Ranking variants of a minibinder against ribosomal protein bS20

The target was bS20, a protein of the small ribosomal subunit from Francisella tularensis subsp. holarctica. The site lay mostly along its helices, where nonpolar side chains sat among arginines and lysines.

Target sequence: MANSKQAKKRIIQAERNRQHNVARRSMMRTFLKKTAYAIEKGDVEAAKENFTKVVPILDKYASKGLIHKNKAARHKSRLSAKIKALATAA

Starting minibinder, 63 residues: SREGMTKEELIELIIRKIYEGADEPQDPEDVRTFTDVFEGWSIHTLTVIALIFMEFAEQKAAQ

Backbone model:
Amino acid sequence: MANSKQAKKRIIQAERNRQHNVARRSMMRTFLKKTAYAIEKGDVEAAKENFTKVVPILDKYASKGLIHKNKAARHKSRLSAKIKALATAA
Amino acid sequence: SREGMTKEELIELIIRKIYEGADEPQDPEDVRTFTDVFEGWSIHTLTVIALIFMEFAEQKAAQ
């Protein structure tokens, strides 16, 4: 059973998406590696700088979360307390 | 009765925090990328990243 033009279109779209995702993930790996290196050297400011480049990329895909600021702020407070407790235990 | 998290639990928490509030499903290849990178990190380094996440969240809430 021939899928004709729709099958070809899906293959082209999948390949384009795959290439874009490969480049995006390569950037993620680069900045994450720089972040870890900065932490290992005790350079917290460089770590923050490099890690912020990872976070804005991800915010692009979570735009609905940005629209609901009040809800996000509530959830952040609970998770922040748990993260601080974990950091103190370490 | 353990006081700390395992490295695997910490990695899972950080990835979950990264995707917090997102409506779309996590991309399995992105999760694999984060997992691969974080597996090479120490618990100390992972903890620092978690603290940086908390700082960013507080800055956004103050805006």

All structures and effects on binding described here came from calculation, not experiment.

In the starting model, the binder's second helix placed F34, V37 and F38 against target L32, while its D30 and D36 paired with target arginines. Its third helix lay across target I39, K48 and F51. Each trial made one swap in the current lead, the best design up to that point, and was judged against it.

Trial 1 made the swap G21I, and predicted binding was reduced. The glycine, in the binder's first helix, had no lasting contact with the target, and the isoleucine variant could not be placed with confidence. The added bulk may have been hard to accommodate in this particular design, but no reliable contacts were available to show why.

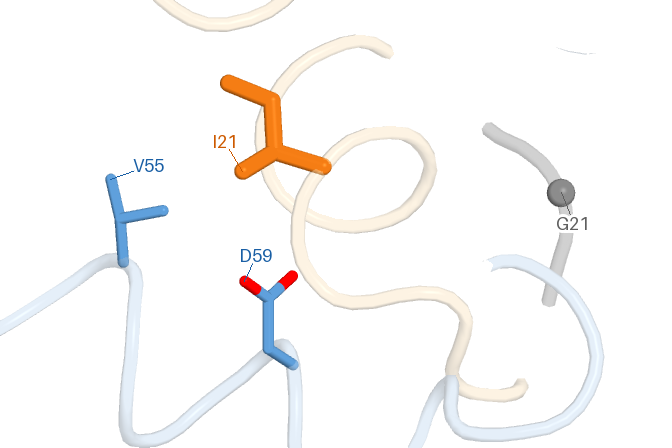
G21I laid onto the earlier design's pose, with the old side chain in gray, the new one in orange and target V55 and D59 in blue. Here and below, any dashes link polar atoms that lie close in one sampled model; a bond that most other predictions lack is treated as absent in the text.

In trial 2, F38Y came out far behind in the prediction. The phenylalanine, in the second helix, had rested against target L32, whereas the tyrosine variant gave no dependable model of the complex. Tyrosine adds only a hydroxyl, but that group needs room and, if buried, a hydrogen-bond partner. This nonpolar spot may have offered neither.

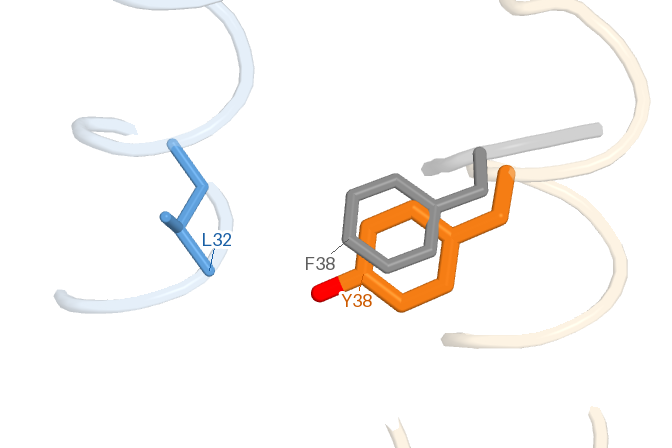
F38Y beside target L32.

Trial 3 tested F53A in the third helix, and predicted binding was improved. Both the phenylalanine and the alanine touched target F51, but the binder settled into a different position. Binder I18 now reached target F51, binder D30 met target M28, and binder K60 lay against target Y61. The large ring had plausibly held the two proteins apart, so that trimming it let other residues engage. The F53A variant became the current lead.

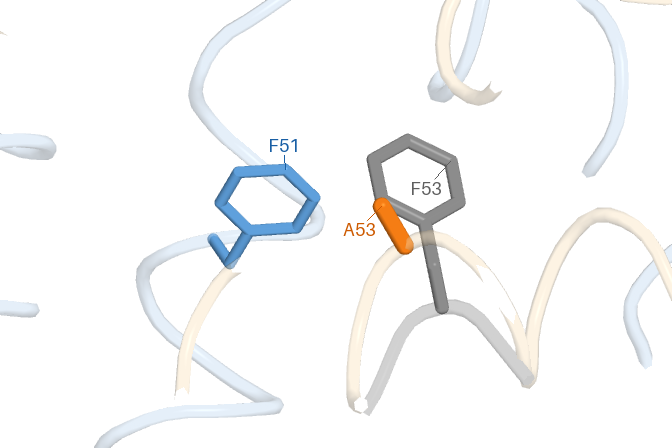
F53A beside target F51, with the old binder laid onto the new pose.

The swap in trial 4, E55F, was predicted to be deleterious. This third-helix glutamate had formed a salt bridge with target K48 while leaning on target L79. With phenylalanine there, the binder's placement became uncertain. An aromatic ring can cover a leucine but supplies no negative charge for a lysine, so the missing salt bridge was a likely cause, perhaps along with crowding.

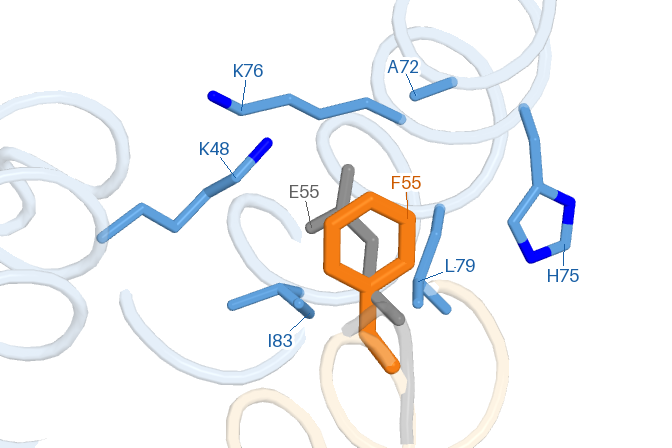
E55F among target K48, A72, H75, K76, L79 and I83.

With E24W in trial 5, predicted binding was essentially unchanged. The glutamate, in the loop after the first helix, had paired with target K60, and the tryptophan found no consistent partner. A salt bridge on a loop often contributes little because water competes for both charges, which may explain why this one could be spared. The swap was not kept.

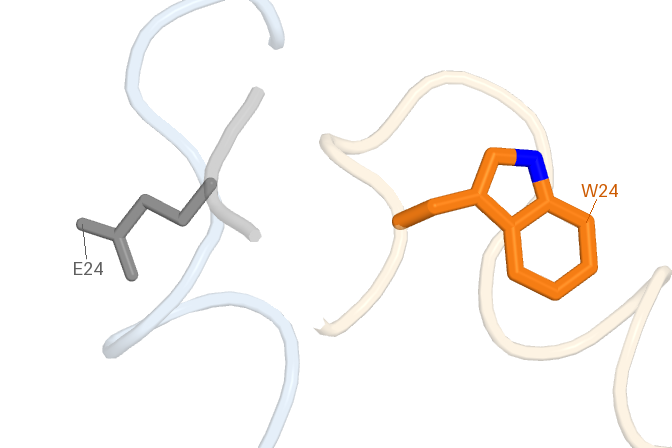
E24W with the old binder laid onto the new pose and no target residue close enough to draw.

Trial 6 introduced E55M, which was inferior by the score. Methionine still lay against target K48 and L79, the glutamate's two partners, but could not form the salt bridge. The contact between binder K60 and target Y61 also disappeared. Since both a flexible and an aromatic nonpolar residue had fallen behind at binder position 55, the negative charge seemed to matter beyond simply filling the space.

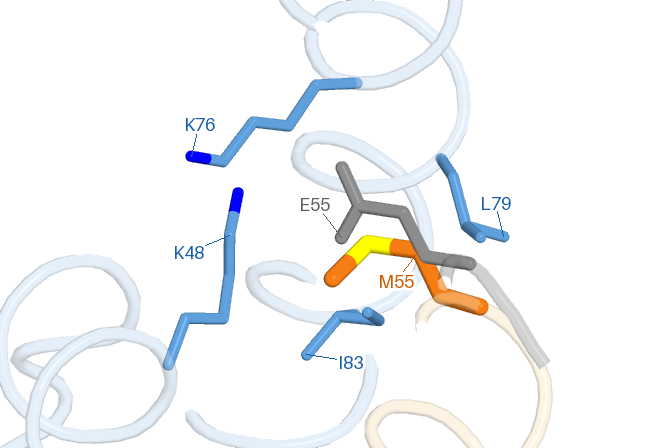
E55M with target K48, K76, L79 and I83.

In trial 7, E29D was predicted to be neutral. The second-helix glutamate had rested against target R25, and the shorter aspartate kept that contact and added a salt bridge to the same arginine. An extra ion pair in a model need not bring a net gain, since both groups must shed some water to form it. The current lead retained E29.

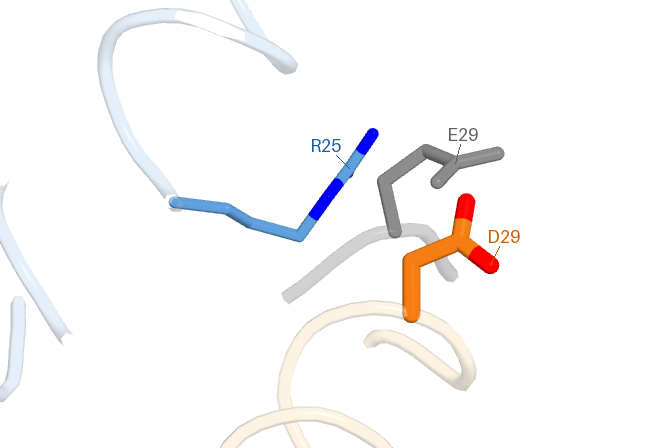
E29D beside target R25.

Trial 8, E58D, came out about level in the prediction. The glutamate, late in the third helix, had made a salt bridge with target R78, whereas the aspartate only grazed target A73. That pairing near the binder's end apparently contributed little, and the swap was set aside.

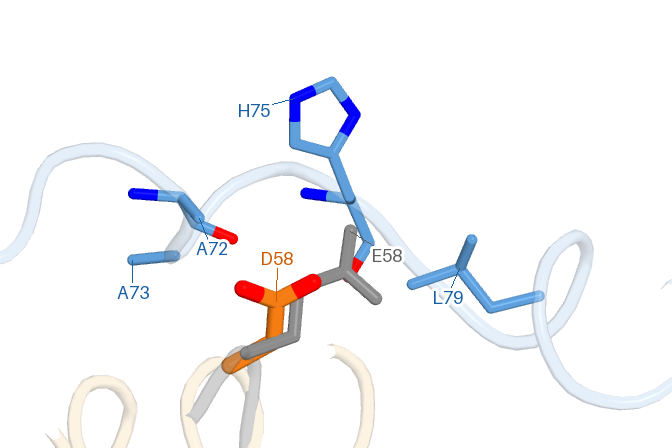
E58D with target A72, A73, H75 and L79, the old binder laid onto the new pose.

In trial 9, I49L was superior by the score. The third-helix isoleucine had touched target T35, I39 and F51, while the leucine touched only F51, so the contacts alone did not explain the gain. The two residues are the same size, but leucine branches farther from the backbone and generally suits a helix better, which may have eased the fit. I49L joined F53A in the current lead.

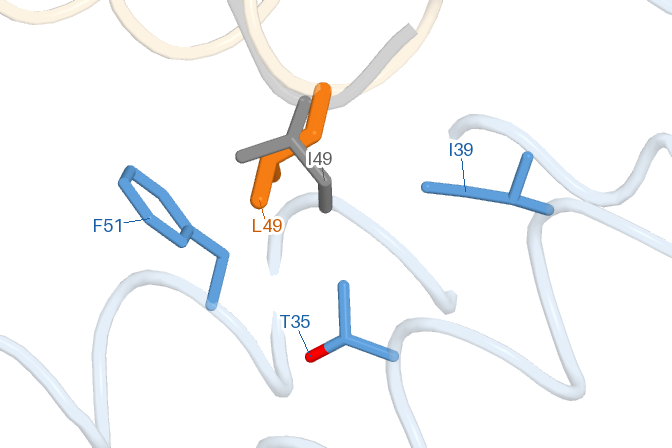
I49L with target T35, I39 and F51.

Trial 10 brought in W41F and left predicted binding about the same. From the loop between the second and third helices, the tryptophan had covered target L32, T35 and A36. The smaller ring kept only A36, but the binder moved, bringing its F34 onto target L58 and its V37 onto target R29. Those gains may have offset the local loss. The tryptophan stayed.

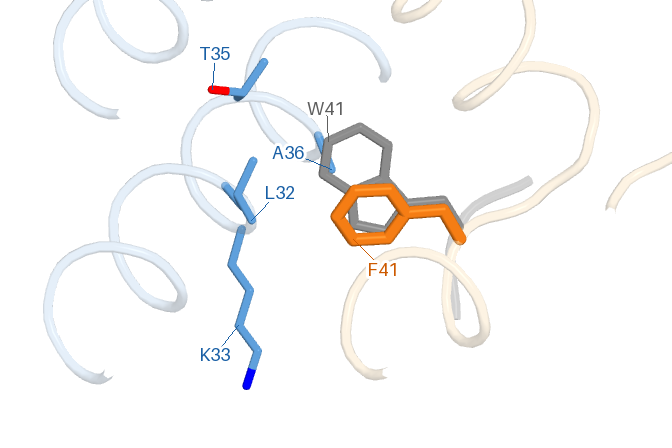
W41F with target L32, K33, T35 and A36.

With L49K in trial 11, predicted binding was sharply reduced. The leucine had sat against target F51, and no trustworthy arrangement of the complex emerged for the lysine variant. The swap probably pushed a charge into a nonpolar part of the interface, a costly move against a target already rich in positive residues.

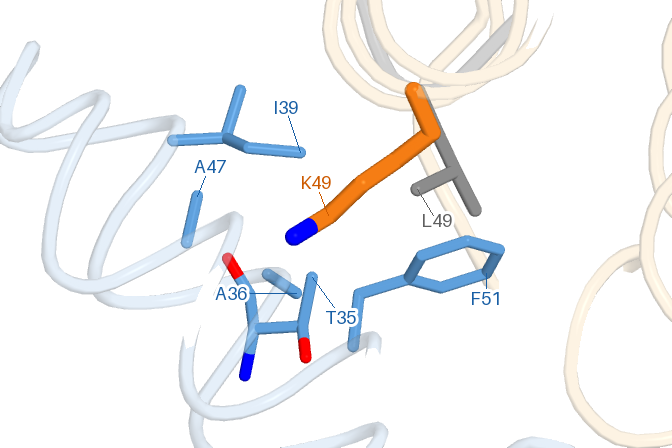
L49K laid onto the earlier design's pose, with target T35, A36, I39, A47 and F51.

Trial 12 tested Q59E, which was roughly equivalent by the score. Near the end of the third helix, neither glutamine nor glutamate held a contact with the target. Elsewhere, binder V48 gained a contact with target L86 and binder E55 a hydrogen bond to target S80, without a clear benefit. Adding negative charge was not enough in itself, even against this basic target, and Q59 remained.

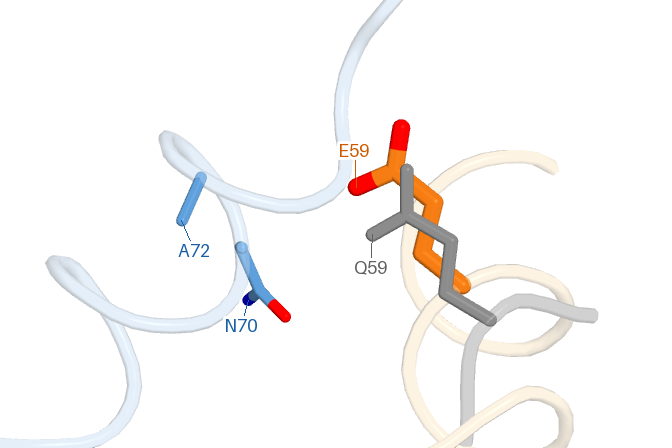
Q59E with target N70 and A72.

In trial 13, A53P came out behind in the prediction. Where alanine had rested on target F51, proline merely brushed target K48. The binder shifted, separating its L51 from target I83 and its E55 from target L79. Proline lacks the backbone amide hydrogen that helices rely on, so it may have distorted the third helix and displaced these neighbors.

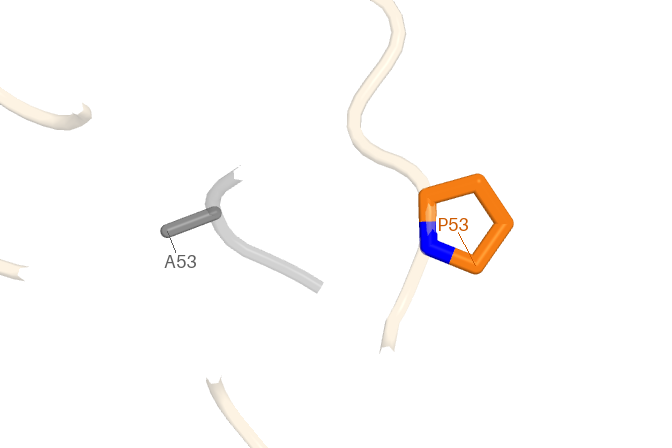
A53P with the old binder laid onto the new pose and no target residue near enough to show.

The swap in trial 14, G21L, was predicted to be beneficial. The glycine had made only glancing contact with target Y61, whereas leucine lay against target F51 and V55. The binder repositioned, bringing its Y19 and A22 onto target L58. The move also broke the salt bridge from binder D27 to target R24 and put binder E24 near the similarly charged target D59. Broader nonpolar contact along the first helix seemed to outweigh those costs, and the current lead became G21L/I49L/F53A.

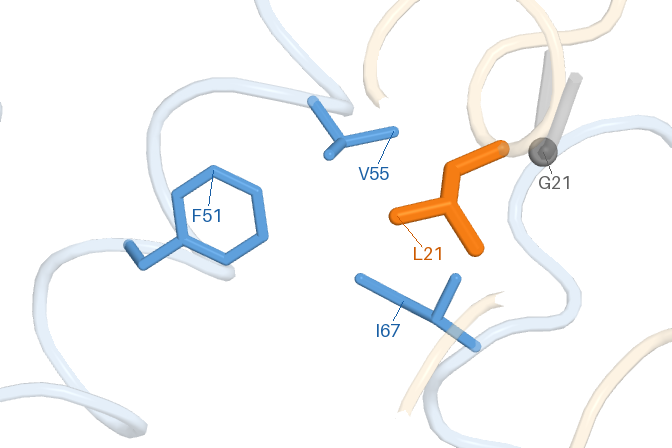
G21L with target F51, V55 and I67, the old binder laid onto the new pose.

Trial 15 made the swap L21I, and predicted binding was effectively unchanged. Isoleucine touched target F51 and V55 just as leucine had. Yet the same residue had fallen behind glycine in trial 1, before F53A and I49L were present. One or both of those swaps had presumably let the first helix make use of a larger side chain, showing how a residue's value can depend on the rest of the design. The current lead kept L21.

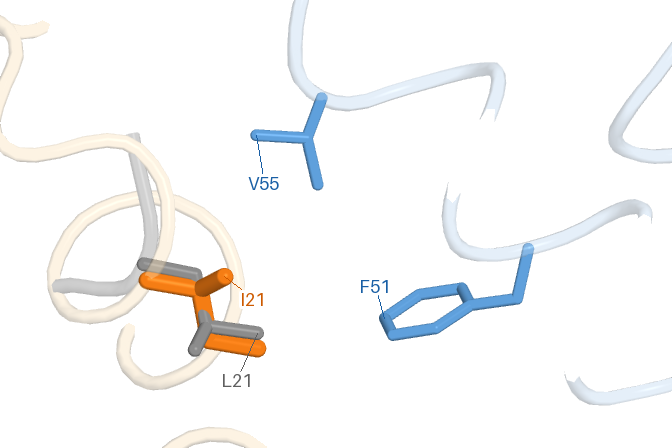
L21I with target F51 and V55, the old binder laid onto the new pose.

In trial 16, R2V was predicted to be neutral. Neither residue, on the loop at the binder's amino terminus, engaged the target in a sustained way. A hydrogen bond appeared between binder E55 and the backbone of target S80, but it brought no evident advantage, and the swap was not carried forward.

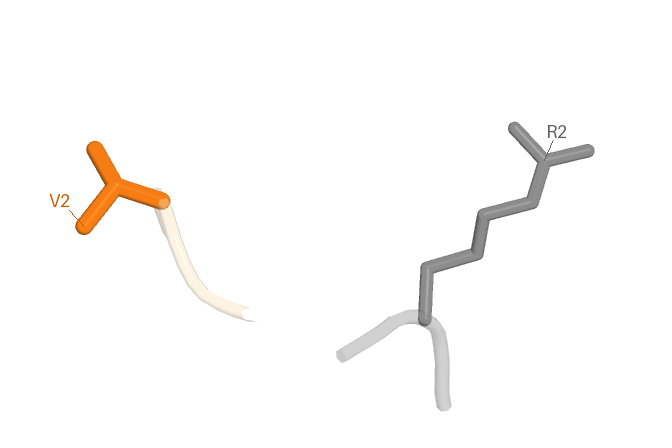
R2V with the old binder laid onto the new pose and no target residue within drawing range.

Trial 17, D23S, finished about even in the prediction. This aspartate, in the loop after the first helix, had made a backbone hydrogen bond with target K64, while serine had no persistent contact. The bond appeared dispensable, but with nothing gained, D23 stayed in place.

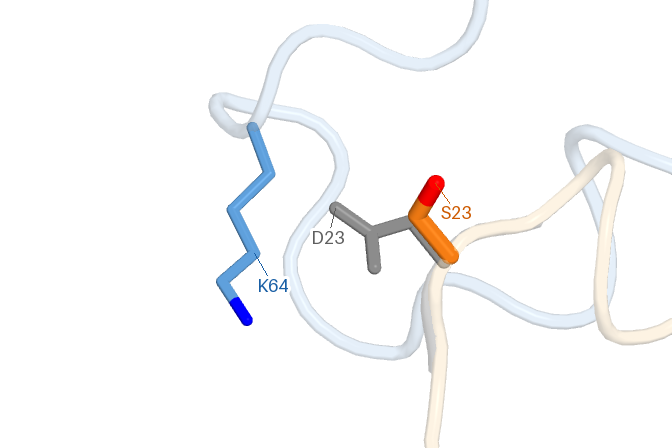
D23S beside target K64.

Trial 18 reversed a charge with E24R, which was comparable to the current lead by the score. The loop glutamate had lain against target D59, a like charge, while forming a salt bridge with target K64. Arginine still touched D59 and made a hydrogen bond to the backbone of target L58, but binder I52 lost contact with target F51, as did binder E55 with target S80. Gains and losses may have cancelled, although the similar result with tryptophan suggested that this position simply mattered little. E24 was retained.

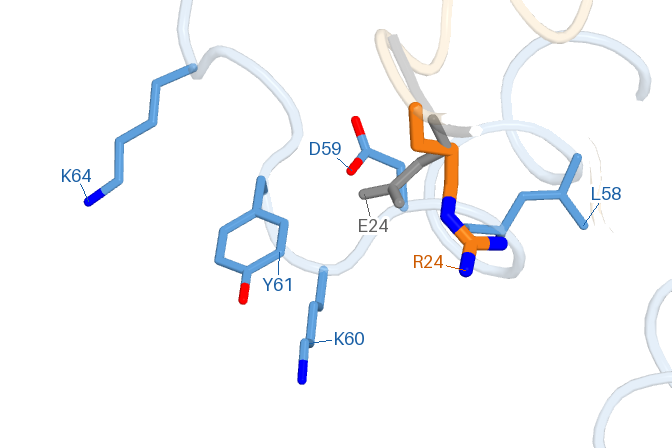
E24R with target L58, D59, K60, Y61 and K64.

With H44F in trial 19, predicted binding was again about unchanged. The histidine, early in the third helix, had rested on target A90, whereas phenylalanine only skimmed target I39. As the binder moved, its V48 left target A87, its L51 left target I83, and its E55 lost a hydrogen bond to target S80. The contacts did not explain why these losses cost so little. The swap was not adopted.

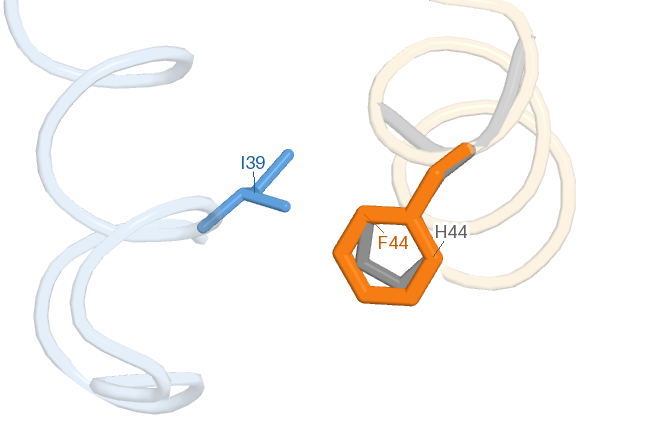
H44F beside target I39, with the old binder laid onto the new pose.

The best design overall was G21L/I49L/F53A, from trial 14. It came out far ahead of the starting design in the prediction, and its interface was modelled with confidence.

Final sequence: SREGMTKEELIELIIRKIYELADEPQDPEDVRTFTDVFEGWSIHTLTVLALIAMEFAEQKAAQ

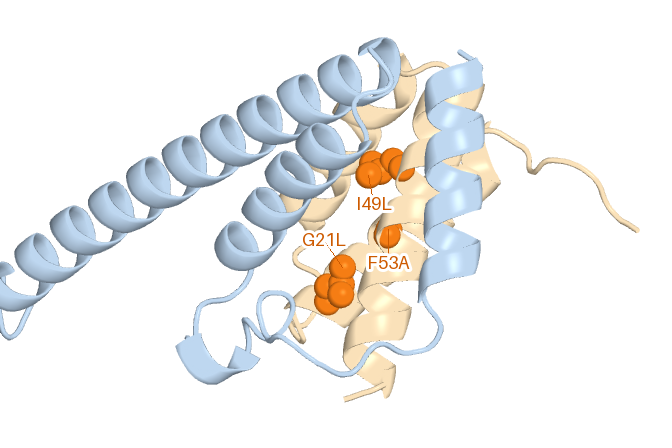
The whole final complex, with the target in pale blue, the binder in pale orange and the side chains that differ from the start as orange spheres.

The predictions favored a binder that brought all three helices onto the target's nonpolar surface. Target F51 was central, met by binder I18, L21, L49, I52, A53 and F56. Around it, the preferred choices were a small, helix-friendly alanine at binder position 53, leucine at 49 and, with those two in place, leucine or isoleucine at 21 to reach target V55 as well. A second nonpolar patch, around target L32, held binder F34, V37, F38 and W41. There phenylalanine was strongly preferred to tyrosine at 38, while either tryptophan or phenylalanine served at 41.

Among the charged contacts, the predictions most clearly favored glutamate at binder position 55, paired with target K48. Binder D30 also bridged target R24 and R25, though no swap tested it, and binder positions 2, 23, 24, 29, 44, 58 and 59 tolerated the replacements tried. The features to avoid in the binder, by these predictions, were a positive charge at 49, a ring hydroxyl at 38, a bulky ring or proline at 53, and a nonpolar replacement for the glutamate at 55.